# Side-chain edits in a minibinder against an HD domain-containing protein

The target is an HD domain-containing protein from Bacilli.

Target sequence: MLSKVQKIIIKDTEEYVFQLLKDDASGHDWWHIDRVRKLAKNIAENELEDINLFVCEMAALLHDVADGKLNNTEAEGEKKVRNWLSQYRLTKKESQQIMEIILHLSYKGGTNKVVLSSIEGRIVQDADRLDAMGAIGIARTMAYSGSKNRLIHDPAKKARDHLTIEEYRSGEDTAIMHFYEKLLRLKNEMNTTVGEQLAEKRHSYMEDYLKEFYAEWDGER

Starting binder, 84 residues: MSYDFDKLEKRVARKRAKGGDAGDEIYQMLLVLRMLKRILEAKQKEGGDDDDLDDLLAAIIILRRAIKRKLDRADDDDDDDDDD

Predicted starting complex, target first:
Amino acid sequence: MLSKVQKIIIKDTEEYVFQLLKDDASGHDWWHIDRVRKLAKNIAENELEDINLFVCEMAALLHDVADGKLNNTEAEGEKKVRNWLSQYRLTKKESQQIMEIILHLSYKGGTNKVVLSSIEGRIVQDADRLDAMGAIGIARTMAYSGSKNRLIHDPAKKARDHLTIEEYRSGEDTAIMHFYEKLLRLKNEMNTTVGEQLAEKRHSYMEDYLKEFYAEWDGER
Amino acid sequence: MSYDFDKLEKRVARKRAKGGDAGDEIYQMLLVLRMLKRILEAKQKEGGDDDDLDDLLAAIIILRRAIKRKLDRADDDDDDDDDD
Repeated sequence: MLSKVQKIIIKDTEEYVFQLLKDDASGHDWWHIDRVRKLAKNIAENELEDINLFVCEMAALLHDVADGKLNNTEAEGEKKVRNWLSQYRLTKKESQQIMEIILHLSYKGGTNKVVLSSIEGRIVQDADRLDAMGAIGIARTMAYSGSKNRLIHDPAKKARDHLTIEEYRSGEDTAIMHFYEKLLRLKNEMNTTVGEQLAEKRHSYMEDYLKEFYAEWDGER
Repeated sequence: MSYDFDKLEKRVARKRAKGGDAGDEIYQMLLVLRMLKRILEAKQKEGGDDDDLDDLLAAIIILRRAIKRKLDRADDDDDDDDDD
């Protein structure tokens, strides 16, 4: 249960993150953050474990503040979040849990030194992955691909099994390749039972979308 | 003082330097905010009651947001020259 002051802290953090991201048209806009928080709350309220909802909501709100798109280094991003949290009366454990989650989610490779050890972190990770799936995930993928001048589809190109970070950032894949290289694999990466249930629905929707996409591509419908 | 409070103080100082009643009013609110922060810090060192400390923190957060909203509204009024 959220205390009165915890609700106020969350609302204050919401406004902070909104101001940072309100003009960001990348895939990490404010509305992505808002959807991830809503998903994390849904998962947390339906899990059987005793969940610290404050940690979940704060980590969800702040998870992109340390991202490389907003910071030159991971240390800069980490400092920014720590400075924001320092104005509240958080316990050392709460601060550590929130930071662990944020750093794990924002760090995309090179090392595995930030380990996601909490159920709260697993919940937020599931929520973040879910926002890349389903109808929202399709829309986000097409918008991002358009911003990078990528083809929708090229039948001559095959899905790559393991993307390096350099290949992922190269911008040479098509929007449809991204489904096979990443999005259709996300349901198998869920950490929670509720996350799996939500992912199954979103995954099934993307499969139906692709079936119709190819029929239309081929002129059959 | 947190990073966010430093930015707020700089905005208030700039608004006040431009003159006008809005800047002075917002500055008076900032003085109250500073007082509440000092009281919270003192009570934390004393080991004060958690409910009282939480109430003080809530009041500080609410007032800071009120100051920010007034600064935003005052900037809109000053931006009659946005067409420059």

All structures and changes in binding described here are computed predictions, and none has been measured.

## 1. Candidate R64->A + R65->M

R64->A + R65->M in the binder is expected to lower affinity for the target sharply. In the starting design, which serves as the reference, both arginines project from the binder's third helix. R64 forms a salt bridge with target D12 and a hydrogen bond with target Q87, while R65 pairs with target E15.

The candidate cannot be placed reliably on the target, so its contacts are unknown. Removing two positive charges opposite an acidic patch is a plausible cause, but their shares cannot be separated. The reference stands.

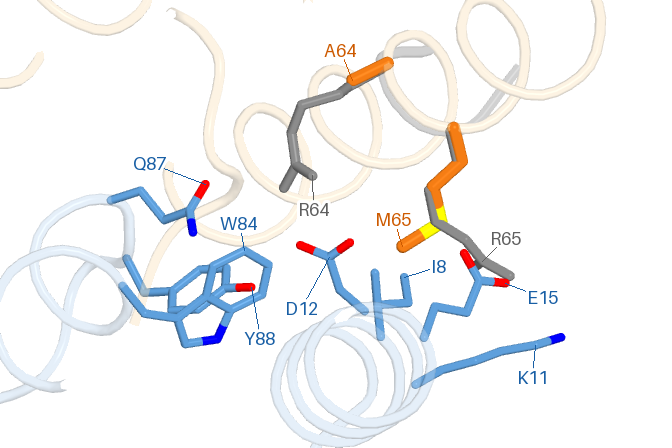
R64->A + R65->M overlaid on the earlier pose near target D12, E15 and Q87, with old side chains gray, new ones orange and target residues blue. Throughout, dashed lines are the polar contacts of just the one model drawn; some don't hold up in repeat predictions, and the text doesn't count them.

## 2. Candidate D54->E + R64->Y + R65->F

Variant D54->E + R64->Y + R65->F shows a large predicted loss in affinity. Binder D54, also in the third helix, normally lies against target V5 and pairs with target R89. Glutamate preserves its charge, whereas the aromatic rings at 64 and 65 cannot replace the arginines' salt bridges.

Again no dependable complex emerges. The shared loss of the arginines is the likelier explanation, although the longer acid at 54 may contribute. None of these edits is kept.

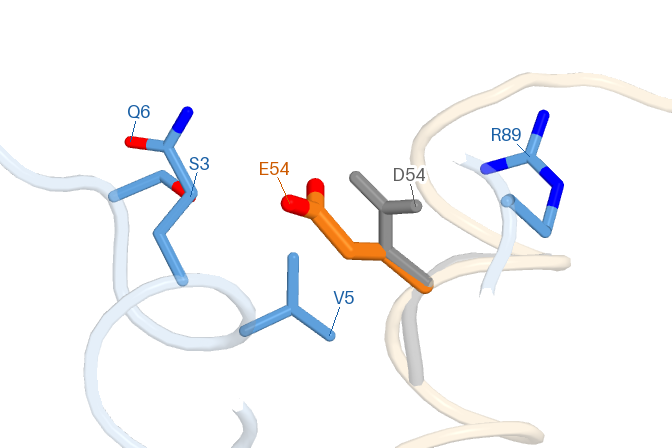
D54->E overlaid on the earlier pose, beside target V5 and R89.

## 3. Candidate D4->A

If D4->A is engineered into this binder, the target is predicted to find it a tighter partner. Position 4, in the binder's first helix, only grazes target W84 and Q87 both before and after the edit, so the contacts do not explain the gain. One possibility is that an uncharged side chain is easier to accommodate beside a tryptophan ring. This candidate becomes the reference.

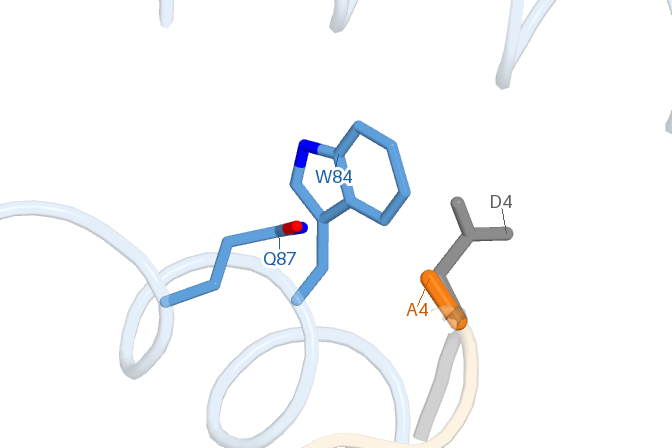
D4->A beside target W84 and Q87.

## 4. Candidate A4->F + L57->E

In the A4->F + L57->E variant, modelled recognition of the target is improved over the reference. Phenylalanine turns a glancing contact into packing against target Y16, N83, W84 and Q87, a partly aromatic surface well suited to a ring.

In the third helix, E57 retains the leucine's contacts with target V5, Y88 and R89. It adds a salt bridge to R89 and a hydrogen bond to that residue's backbone, so its stem packs while its tip makes polar bonds. Around R89, binder L40 gains a contact and binder D50 loses its salt bridge. Either edit could account for the improvement, and both are carried forward.

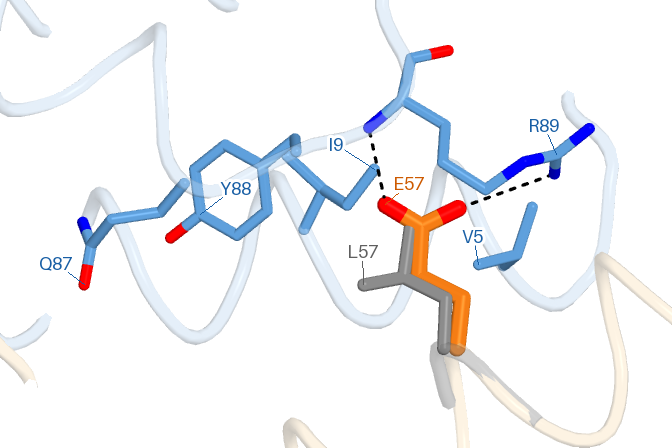
L57->E among target V5, Y88 and R89.

## 5. Candidate Y3->N + K7->H + I61->L

For the Y3->N + K7->H + I61->L variant, predicted affinity falls steeply relative to the reference. In the first helix, N3 gives up the tyrosine's contact with target N83, while position 7 has no lasting contact in either form. In the third helix, I61 rests against target I8, D12 and Y88, but leucine misses D12.

Binder F4 also loses target Y16, and binder L40 and L53 lose target R89. New contacts from binder A58, R64 and R65 apparently fail to compensate. The changes suggest a shifted fit that cannot be assigned to one edit. The reference is unchanged.

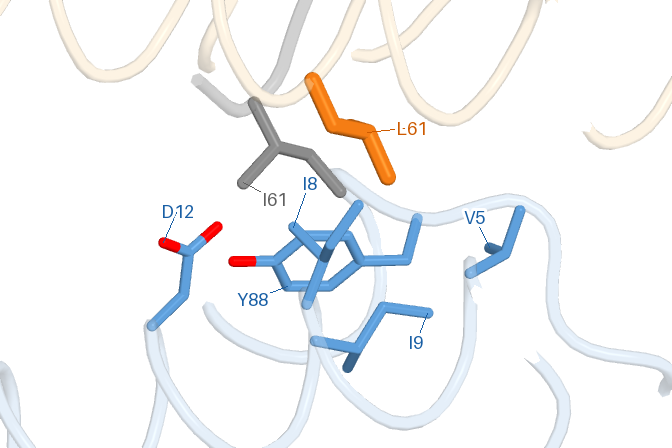
I61->L near target I8, D12 and Y88.

## 6. Candidate D54->G

D54->G in the binder is expected to lower affinity for the target. The aspartate provides both packing against target V5 and a salt bridge to target R89, whereas glycine scarcely reaches either. Binder D50 regains its bridge to R89, evidently without making up the difference. Glycine's flexibility may also weaken the helix. D54 is retained.

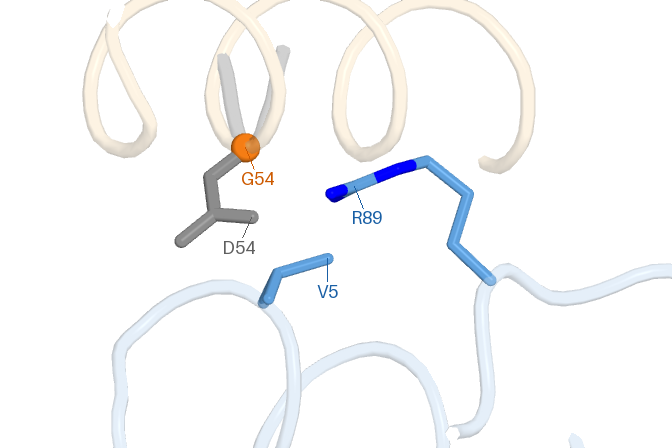
D54->G opposite target V5 and R89.

## 7. Candidate Y3->N + D50->E + R65->M

Variant Y3->N + D50->E + R65->M shows a computed gain in affinity. N3 again loses touch with target N83. At binder position 50, where aspartate only brushes target R89, the extra methylene of glutamate brings the charge within salt-bridge range.

Binder R65 in the current reference simply lies against target D12, without its original bridge to E15. Methionine spreads across target K11, D12 and E15, probably using the hydrocarbon portions of these charged residues as a packing surface.

The three edits enter the reference together, with no individual credit. Their success shows that Y3->N and R65->M can be tolerated, turning suspicion toward the other edits in candidates 5 and 1.

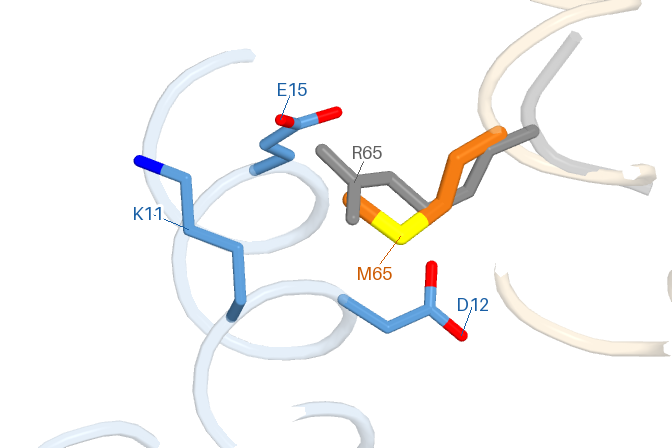
R65->M alongside target K11, D12 and E15.

## 8. Candidate F4->A + D54->G + D55->S

If F4->A + D54->G + D55->S is built into this binder, the target is expected to find it a looser partner. Alanine keeps the contact with target W84 but loses Y16 and N83. G54 again surrenders the packing on target V5 and the bridge to R89, and S55 drops the aspartate's salt bridge to target K4.

Binder F5 picks up target Q87, while binder M65 loses target K11 and E15. Since D54->G is unfavorable alone, the cost of the other two edits remains uncertain. The candidate is set aside.

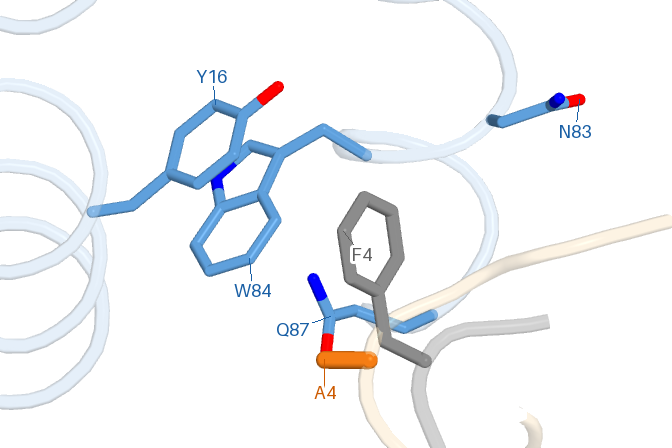
F4->A facing target Y16, N83, W84 and Q87.

## 9. Candidate I61->L

In the I61->L variant, predicted recognition of the target is poorer than in the reference. Leucine still meets target I8 and Y88 but loses D12, and binder M65 slips off target E15. Leucine and isoleucine have the same volume and differ in where they branch, so this site appears to select for shape as well as hydrophobicity. The edit probably contributes to the larger decline in candidate 5. I61 stays.

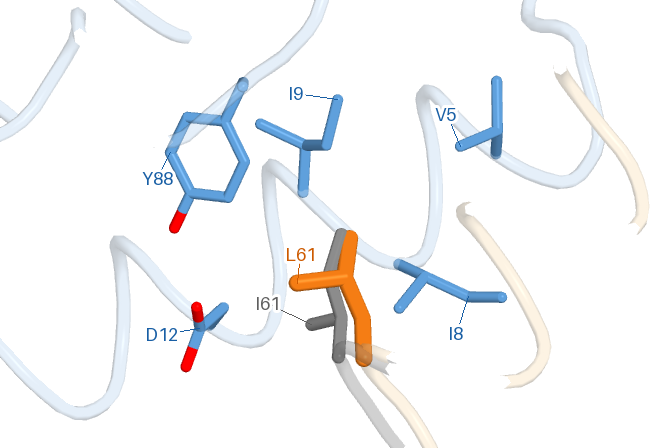
I61->L on its own, against target I8, D12 and Y88.

## 10. Candidate I62->L

For the I62->L variant, computed affinity stays about level with the reference. Either side chain lies against target I8. With only one partner, binder position 62 seems less demanding of shape than its neighbor. Binder M65 loses target E15 here too, which suggests that this contact matters little. The reference keeps I62.

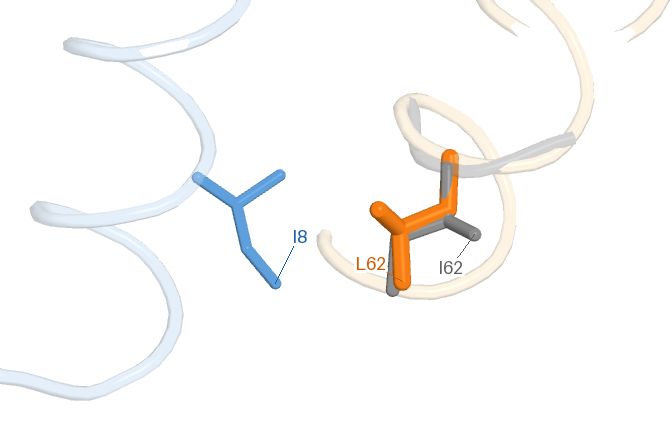
I62->L next to target I8.

## 11. Candidate M1->L + E50->Q + L53->V

M1->L + E50->Q + L53->V in the binder is expected to reduce affinity greatly. At the binder's N-terminus, a faint contact with target N83 gives way to equally faint ones with S86 and Q87.

The larger changes surround target R89. Neutral Q50 cannot form the glutamate's salt bridge, and the shorter V53 hardly reaches the arginine that leucine lies against. Binder L40 also loses R89, and binder M65 loses target E15. Stripping both charge and packing from R89 is the likely cause, though no edit is isolated. The reference holds.

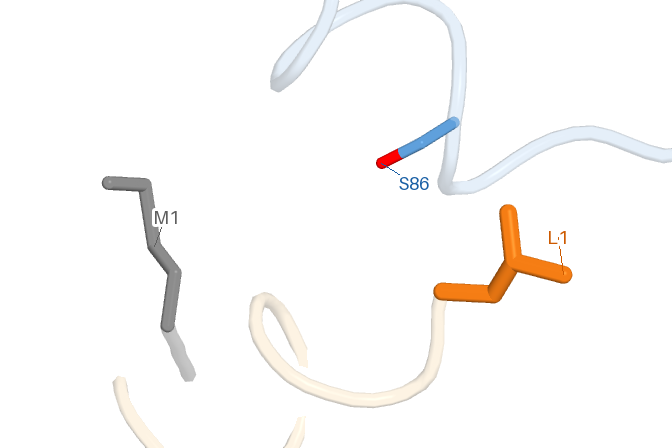
M1->L near target S86, with the old binder overlaid on the new pose.

## 12. Candidate I61->Y

Variant I61->Y shows a severe predicted loss in affinity. No credible bound arrangement is found, leaving no new contacts to inspect. The isoleucine fits among target I8, D12 and Y88, where a long, rigid phenol ring probably lacks room. Together with the leucine result, this suggests a closely fitted site, and I61 remains.

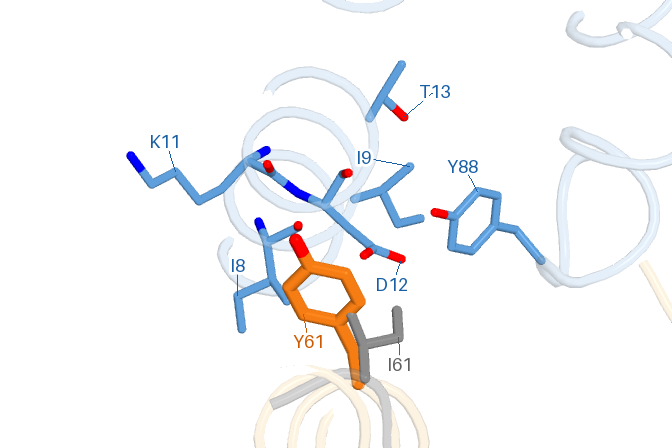
I61->Y overlaid on the earlier pose, among target I8, D12 and Y88.

## 13. Candidate F4->Y

If F4->Y is introduced, the target is predicted to find the binder an essentially unchanged partner. Tyrosine keeps target W84 but loses the phenylalanine's contacts with Y16 and N83, and binder M65 again loses target E15. The level outcome suggests that W84 is the main partner of position 4 and that the others are dispensable. The reference keeps F4.

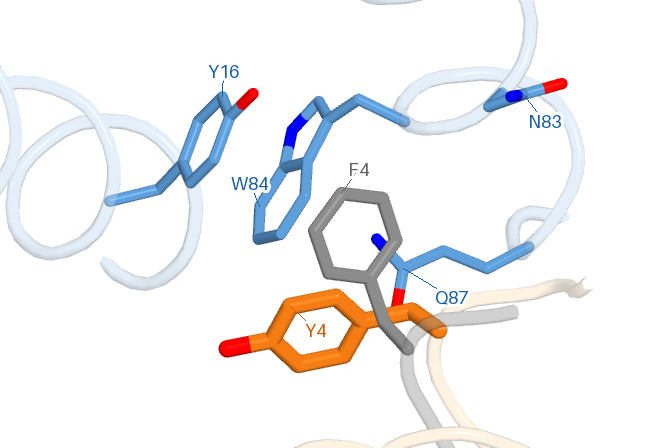
F4->Y near target Y16, N83, W84 and Q87.

## 14. Candidate I61->L + D84->N

In the I61->L + D84->N variant, modelled recognition is weaker than in the reference. Binder position 84, at the C-terminus, makes no persistent target contact in either form. L61 once more holds target I8 and Y88 while losing D12, and binder M65 loses target K11 and E15. The result resembles that of I61->L alone, which is probably sufficient to explain it. Neither edit is adopted.

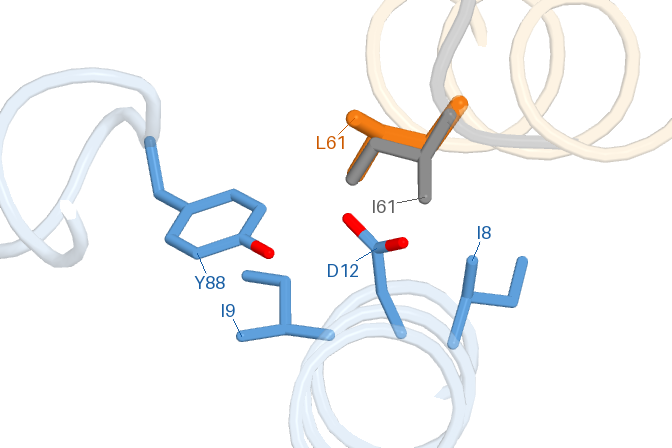
I61->L with target I8, I9, D12 and Y88.

## 15. Candidate R64->G

For the R64->G variant, predicted affinity drops far below that of the reference. Glycine removes the side chain that bridges to target D12 and hydrogen-bonds to target Q87, and the binder no longer settles into a trustworthy pose.

This single edit isolates the position also altered in candidates 1 and 2. Helix destabilization may contribute, but candidates with alanine or tyrosine here fare similarly, pointing to the loss of the arginine itself. R64 is kept.

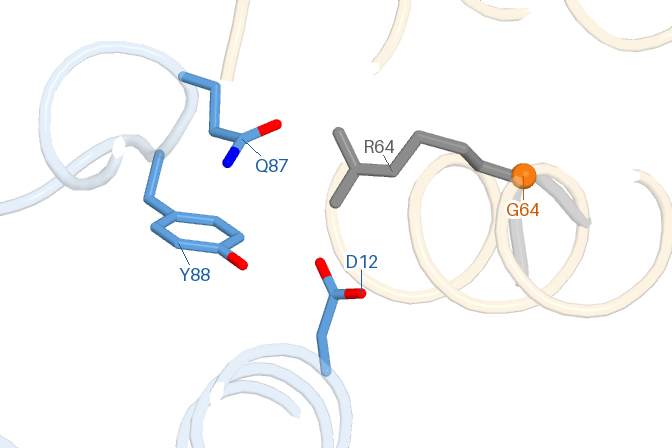
R64->G overlaid on the earlier pose, opposite target D12, Q87 and Y88.

## 16. Candidate K68->R

K68->R in the binder is expected to raise affinity for the target. The lysine, one turn along the third helix from R64, only skims target Q19. Arginine forms salt bridges with both target D12 and E15. Since the charge is unchanged, the gain probably comes from the reach and breadth of the guanidinium group, which can span two carboxylates.

Binder R64 loses its hydrogen bond to target Q87 and binder M65 loses target E15, yet the balance is favorable. The edit is carried forward.

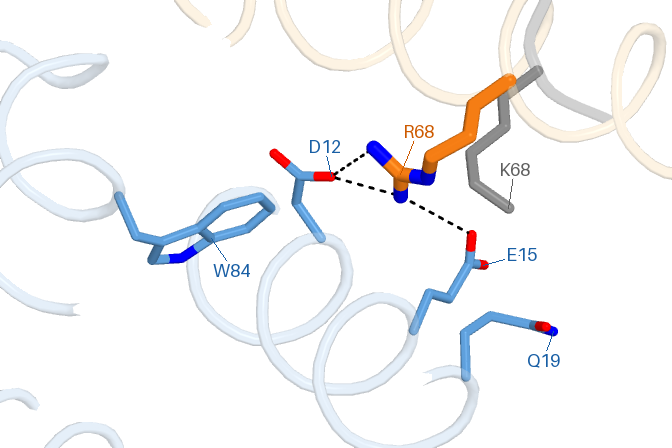
K68->R near target D12, E15 and Q19.

## The resulting design

Candidate 16 is the best design overall, with a confidently modelled interface and a predicted affinity far above the starting binder's. Its net edits are Y3->N + D4->F + D50->E + L57->E + R65->M + K68->R.

Final sequence: MSNFFDKLEKRVARKRAKGGDAGDEIYQMLLVLRMLKRILEAKQKEGGDEDDLDDLEAAIIILRMAIRRKLDRADDDDDDDDDD

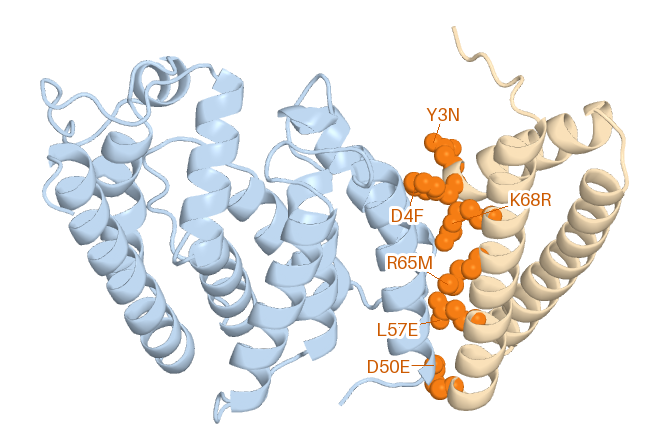
The final complex, with the target pale blue, the binder pale orange and side chains that differ from the start as orange spheres.

## What the target wants from a binder

The predictions favor a helix with acidic residues at one end of its binding face, a fitted hydrophobic center and basic residues at the other end. At the acidic end, binder E50, D54 and E57 pair with R89 in a target loop, while binder L40 and L53 lie against it. In the center, position 61 prefers isoleucine against target I8, I9, D12 and Y88, and position 62 accepts isoleucine or leucine.

At the basic end, binder R64 bridges to target D12, R68 to both D12 and E15, and the untested R69 to E15. Position 65 can be uncharged, with methionine resting on target K11 and D12. On the first helix, position 4 accepts phenylalanine or tyrosine beside target W84, where alanine is also preferred to aspartate.

The changes to avoid, by these predictions, are replacing R64, putting leucine or tyrosine at 61, putting glycine at 54, and thinning the charge and packing around target R89.